The target was a helix-turn-helix protein from Cyanophyceae.

Target sequence: MGLVKLRIKEFAAREGWTLKEVSERSKVPYSTVKSYAVSPGMVMADLTALRRLARTFDVLIEDLFDVVEE

Starting nanobody binder, numbered sequentially along the chain: EVQLVESGGGLVQPGGSLRLSCAASGRIGRTLAMGWYRQAPGKGRELVAGIIVPVNTTGYADSVKGRFTISRDNAKNTLYLQMNSLRPEDTAVYYCAFLQATDSGRPGDGALYWGQGTLVTVSS

All structures and binding outcomes here were computed, and none was measured in an assay.

The first trial, G to Y at position 29 in CDR1, probably left the binder holding the target more tightly. Neither residue made steady contact with the target, so the contacts did not explain the gain. This design became the reference, the best so far and the base for further changes.

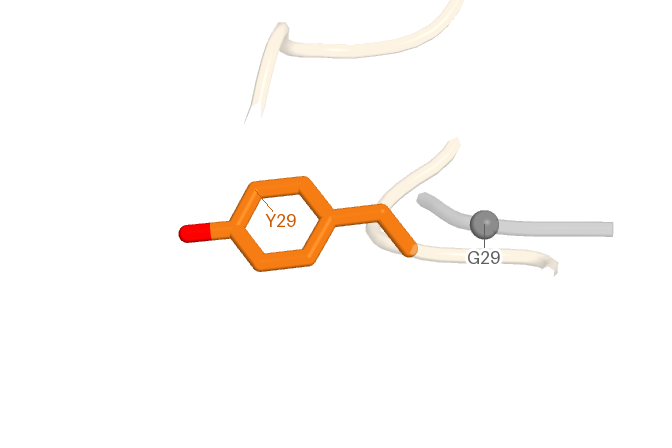
G to Y at position 29, with the old side chain gray and the new one orange; target residues, blue in the close-ups, are too distant to be drawn here. Here and below, any dashes link polar atoms that lie close in one sampled model; the text follows the consensus of the predictions, so the two can differ.

In trial 2, L to S at position 99 in CDR3 was a large predicted regression from the reference. The leucine had rested against target L47, L50 and I61, and with serine the complex could not be modelled confidently. A small polar side chain presumably left this hydrophobic patch unfilled.

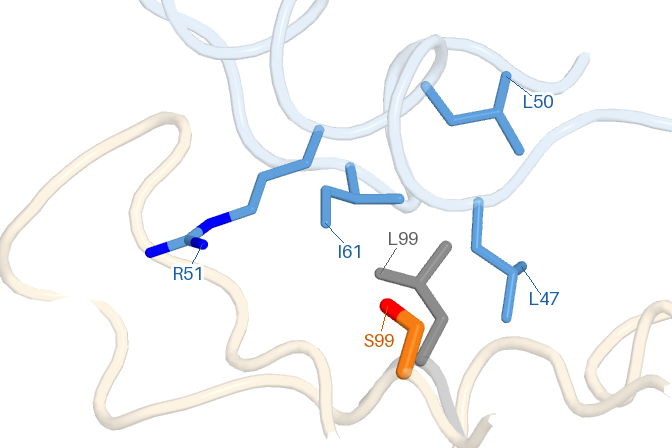
L to S at position 99, with target L47, L50, R51 and I61.

Trial 3 combined R to T at position 30, P to H at 54, P to E at 107 and G to P at 110, which together disfavored predicted binding. T30 gave up the salt bridge to target E62, and E107 only grazed target L60 where proline had lain against D58 and V59. H54 gained a hydrogen bond to the backbone of target E62, and P110 settled against target R51 and I61. The losses apparently outweighed the gains, though no single change could be blamed.

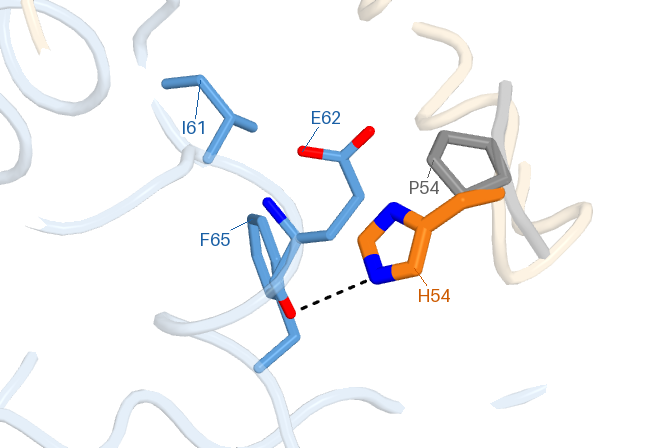
P to H at position 54, with target I61, E62 and F65 and the old binder laid onto the new pose.

L to R at position 112 in CDR3, in trial 4, produced much looser predicted binding than the reference. Leucine had covered target L47 and T48, whereas arginine yielded no reliable pose. A positive charge likely suited neither that largely nonpolar surface nor the nearby target R51.

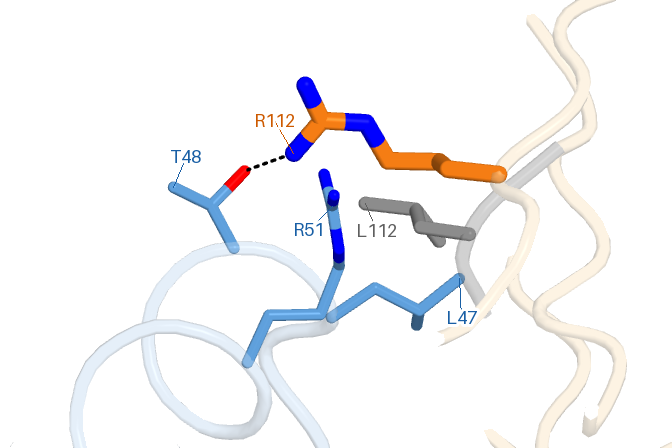
L to R at position 112, with target L47, T48 and R51.

Trial 5, P to D at position 107, probably weakened binding. The proline's contacts with target D58 and V59 disappeared, and a new salt bridge from binder R106 to D58 did not compensate. Aspartate may have been repelled by D58, or the loop may have needed proline's rigidity.

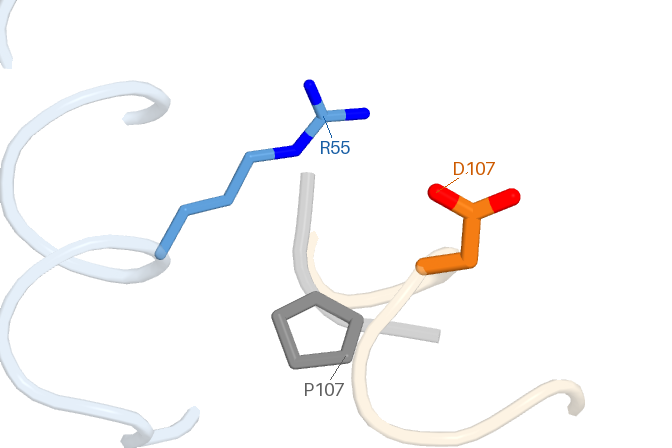
P to D at position 107, with target R55 and the old binder laid onto the new pose.

In trial 6, L to K at position 99 fell far below the reference in predicted binding. As with serine, no dependable pose emerged. Lysine had the length to reach target L47, L50 and I61, but burying its charge among them was probably too costly.

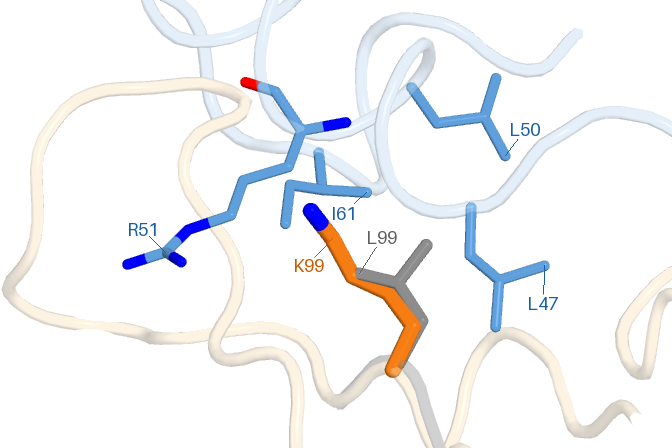
L to K at position 99, laid onto the earlier design's pose, with target L47, L50, R51 and I61.

Applied to the reference in trial 7, V to I at position 55 in CDR2 strongly disfavored predicted binding. Valine had touched target G2, V4 and V67, while isoleucine kept only V4. Binder I52 also came off target M44, and binder P54 off target F65. One extra carbon seemed enough to unseat the loop.

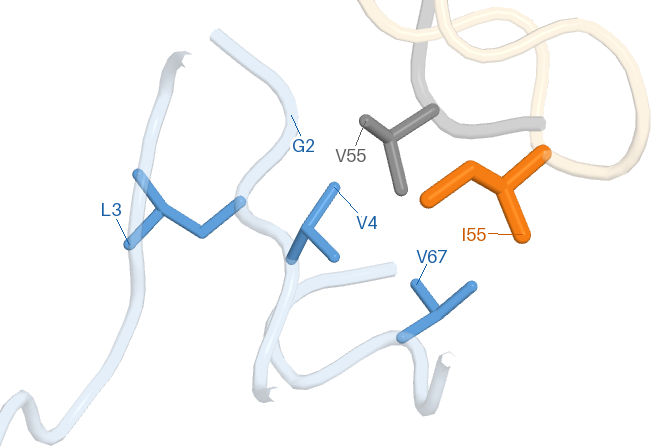
V to I at position 55, with target G2, L3, V4 and V67.

Trial 8 paired T to I at position 58 in CDR2 with G to T at 110 in CDR3, and produced tighter predicted binding. Position 58 only brushed target V43 before and after. Position 110 went from marginal contact with target R51 to a hydrogen bond through its own backbone, and binder L99 also reached R51. Threonine may have steadied the loop, but the changes were not tested separately. Both were carried into the new reference.

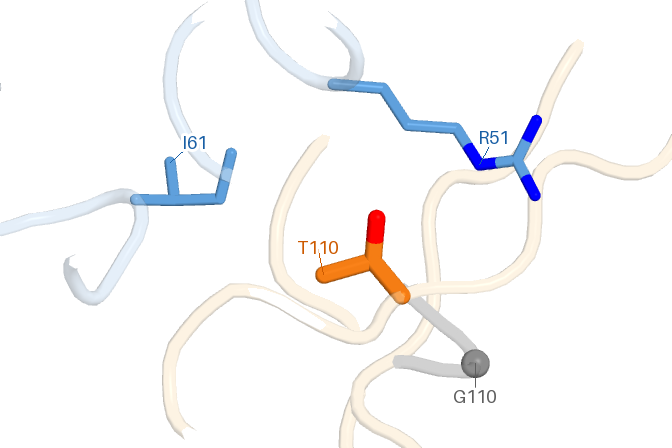
G to T at position 110, with target R51 and I61.

In trial 9, T to I at position 31 and L to N at 32, both in CDR1, probably left binding much weaker. I31 newly touched target E62, but N32 lost the leucine's contact with target I61. The salt bridge from binder R30 to E62 also broke, suggesting a less favorable seating of the loop.

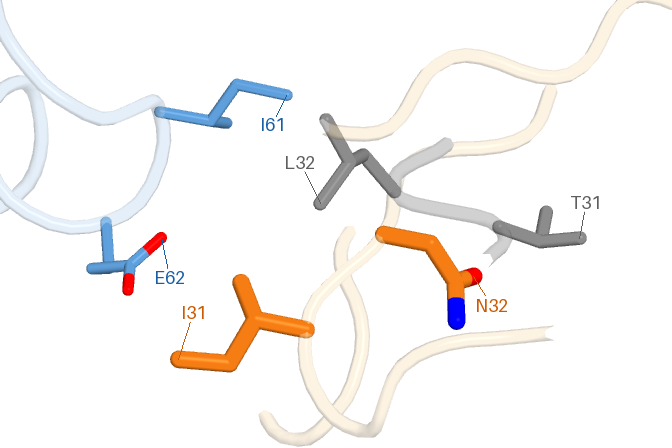
L to N at position 32 and T to I at 31, with target I61 and E62.

Trial 10 repeated T to I at position 31 and L to N at 32, adding P to V at 54 and A to N at 111, and was a predicted improvement on the reference. V54 lay against target I61 and E62, where proline had reached only E62. N32 now held on to I61, I31 made no steady contact, and position 111 still just skimmed target R51. The added pair therefore reversed the previous result, plausibly through valine's hydrophobic contact, though N111 could not be ruled out. All four changes entered the reference.

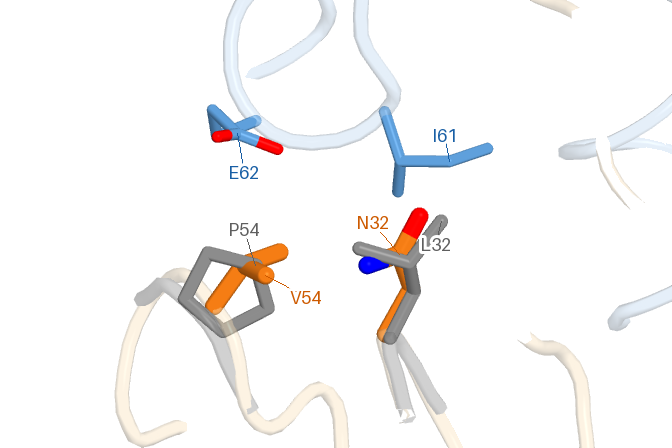
P to V at position 54 and L to N at 32, with target I61 and E62.

Trial 11 introduced N to F at position 32, T to F at 57, G to M at 59 and P to Y at 107, a set that strongly disfavored predicted binding. On the target, F32 additionally reached E62, F57 reached M42 and V43, M59 covered M44 and A45, and Y107 traded V59 for L60. However, binder L99 left target L47 and binder V54 left target I61. The added bulk may have pried the central contacts apart.

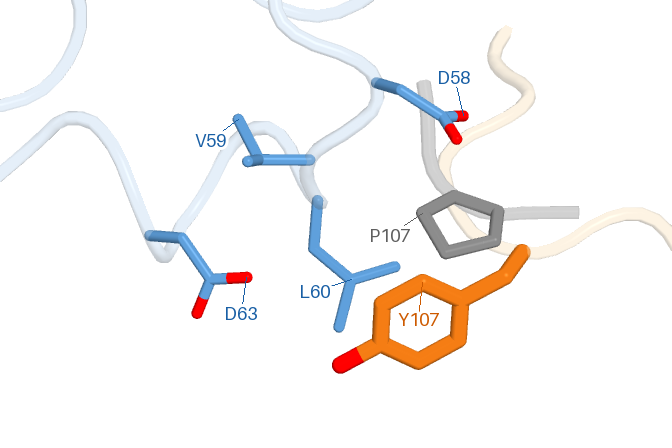
P to Y at position 107, with target D58, V59, L60 and D63.

T to S at position 110, in trial 12, gave looser predicted binding than the reference. The backbone hydrogen bond to target R51 survived, while binder V54 shifted from target I61 to F65. Threonine's branched side chain may thus have helped shape the loop, a role that serine filled less well.

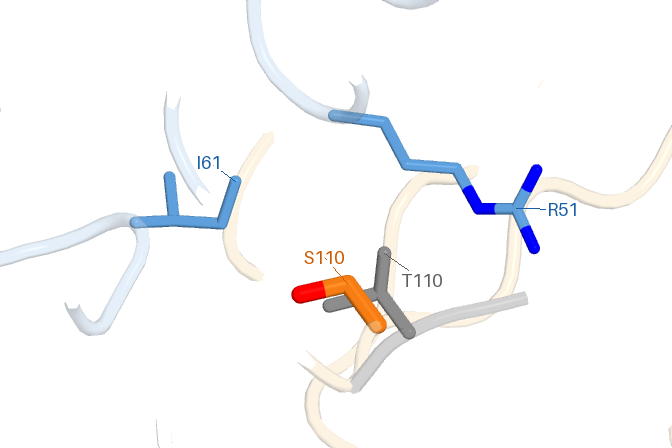
T to S at position 110, with target R51 and I61.

In trial 13, T to Q at position 57 with G to L at 108 probably loosened binding. Q57 kept target V4 and added M42, but L108 lost glycine's backbone-to-backbone hydrogen bond with target V59. That close approach may have required a residue without a side chain.

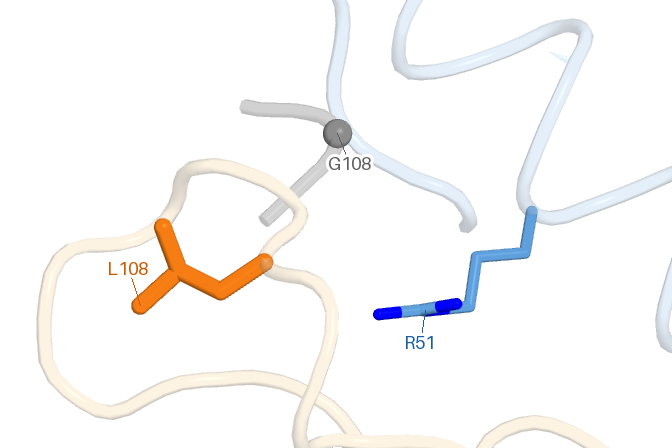
G to L at position 108, with target R51 and the old binder laid onto the new pose.

Trial 14, V to G at position 54 with T to V at 57, was a predicted step back from the reference. G54 left target I61 and scarcely met E62, while V57 added target F65 to its contact with V4. Binder I52 moved onto I61 and E62, but binder N32, A33 and V55 lost contacts. Removing the side chain at 54 may have let the interface slip.

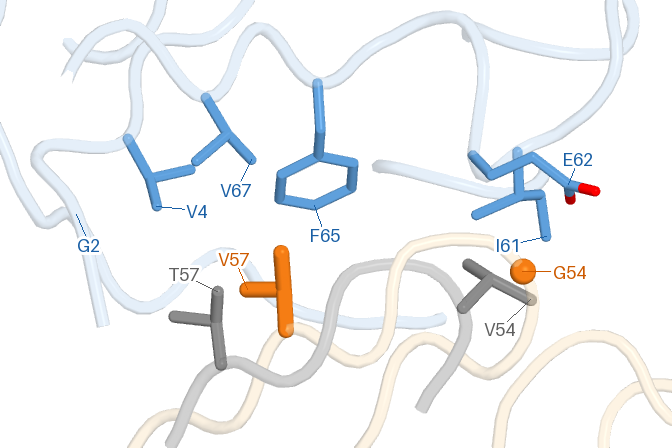
T to V at position 57 and V to G at 54, with target G2, V4, I61, E62, F65 and V67.

In trial 15, T to S at position 57, G to K at 59, L to E at 99 and T to D at 110 together heavily disfavored predicted binding. The binder adopted a different pose, with S57 and D110 out of steady contact. K59 formed salt bridges with target D66 and E69, and E99 abandoned the hydrophobic patch for target G2, L3 and V4. These new polar contacts appeared to be a poor substitute for the original site.

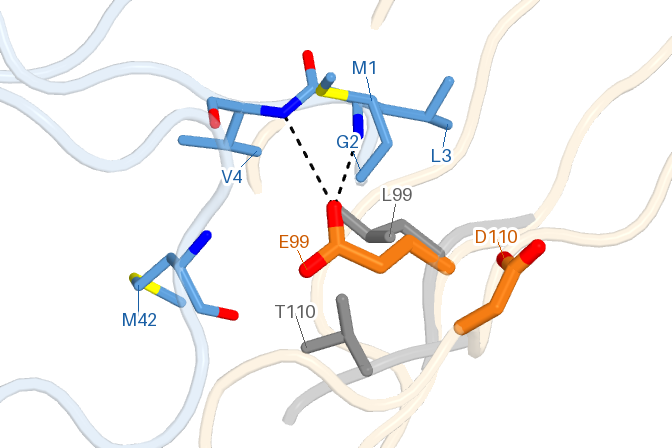
L to E at position 99 and T to D at 110, with target M1, G2, L3, V4 and M42 and the old binder laid onto the new pose.

L to G at position 99, in trial 16, produced far looser predicted binding. Without the leucine against target L47, R51 and I61, no convincing pose was found. Since glycine added no charge, losing the hydrophobic side chain seemed damaging in itself.

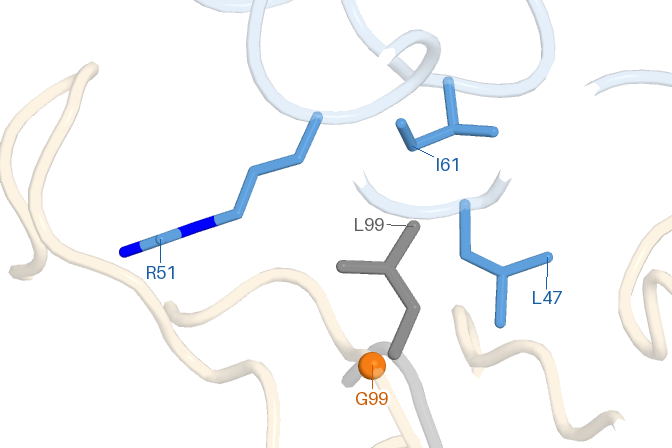
L to G at position 99, laid onto the earlier design's pose, with target L47, R51 and I61.

Trial 17 combined V to L at position 54, R to K at 106, G to Y at 108 and L to V at 112, and probably weakened binding greatly. L54 lost target I61, and K106 lost the salt bridge to target D58. Y108 leaned on target D58 and L60 but gave up the backbone bond to V59, while the shorter V112 exchanged target L47 and T48 for R51. Any of these losses could have contributed.

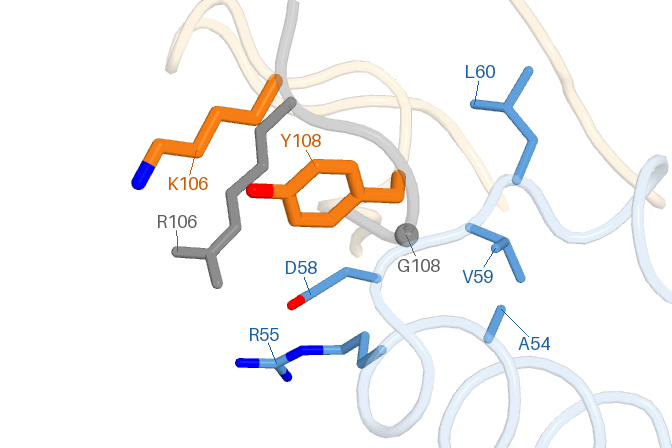
G to Y at position 108 and R to K at 106, with target A54, R55, D58, V59 and L60.

In trial 18, V to Y at position 55 was a large predicted regression from the reference. Tyrosine kept target V4 and F65, added V67 and hydrogen-bonded to the backbone of E62. Yet binder A33 and L99 lost target L47, and binder V54 lost target I61. As with isoleucine, a larger residue here seemed to disturb contacts elsewhere.

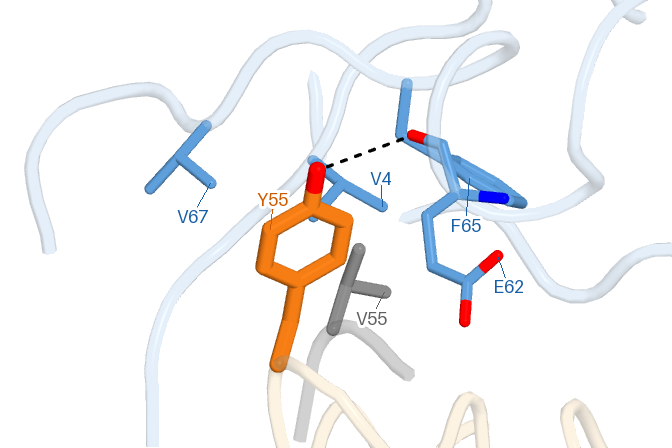
V to Y at position 55, with target V4, E62, F65 and V67.

The best design overall was the one from trial 10, carrying Y29, I31, N32, V54, I58, T110 and N111. It was predicted to bind far better than the starting binder, with moderate confidence in the modelled interface.

Final sequence: EVQLVESGGGLVQPGGSLRLSCAASGRIYRINAMGWYRQAPGKGRELVAGIIVVVNTIGYADSVKGRFTISRDNAKNTLYLQMNSLRPEDTAVYYCAFLQATDSGRPGDTNLYWGQGTLVTVSS

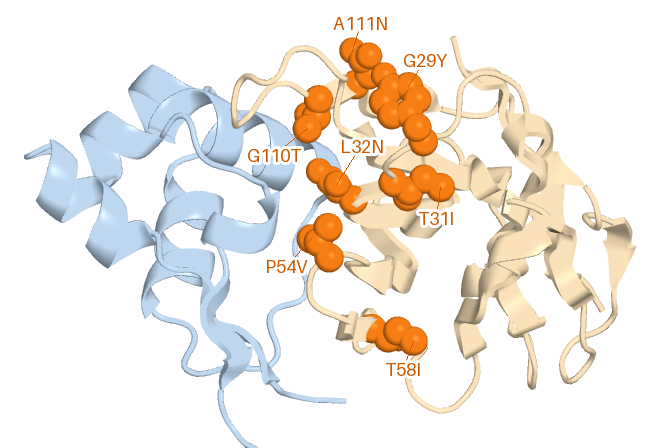
The whole final complex, with the target pale blue, the binder pale orange and side chains that differ from the start as orange spheres.

The predictions favored hydrophobic cover for target L47 and I61, above all from leucine at binder positions 99 and 112, with A33, N32 and V54 alongside. In CDR2 they favored compact side chains, especially valine at 55 against target V4 and F65. In CDR3 they favored proline at 107 and threonine at 110, whose backbone bonded to target R51. The best design also kept G108 for its backbone bond to target V59 and R106 for its salt bridge to target D58. Framework Y37 and L47 met target D46 and M44 respectively, but were never varied.

The changes to avoid were small or charged residues at 99, arginine at 112, acidic residues at 107 and anything larger than valine at 55. Extra contacts at the edges generally did not help predicted binding when the hydrophobic center lost its own.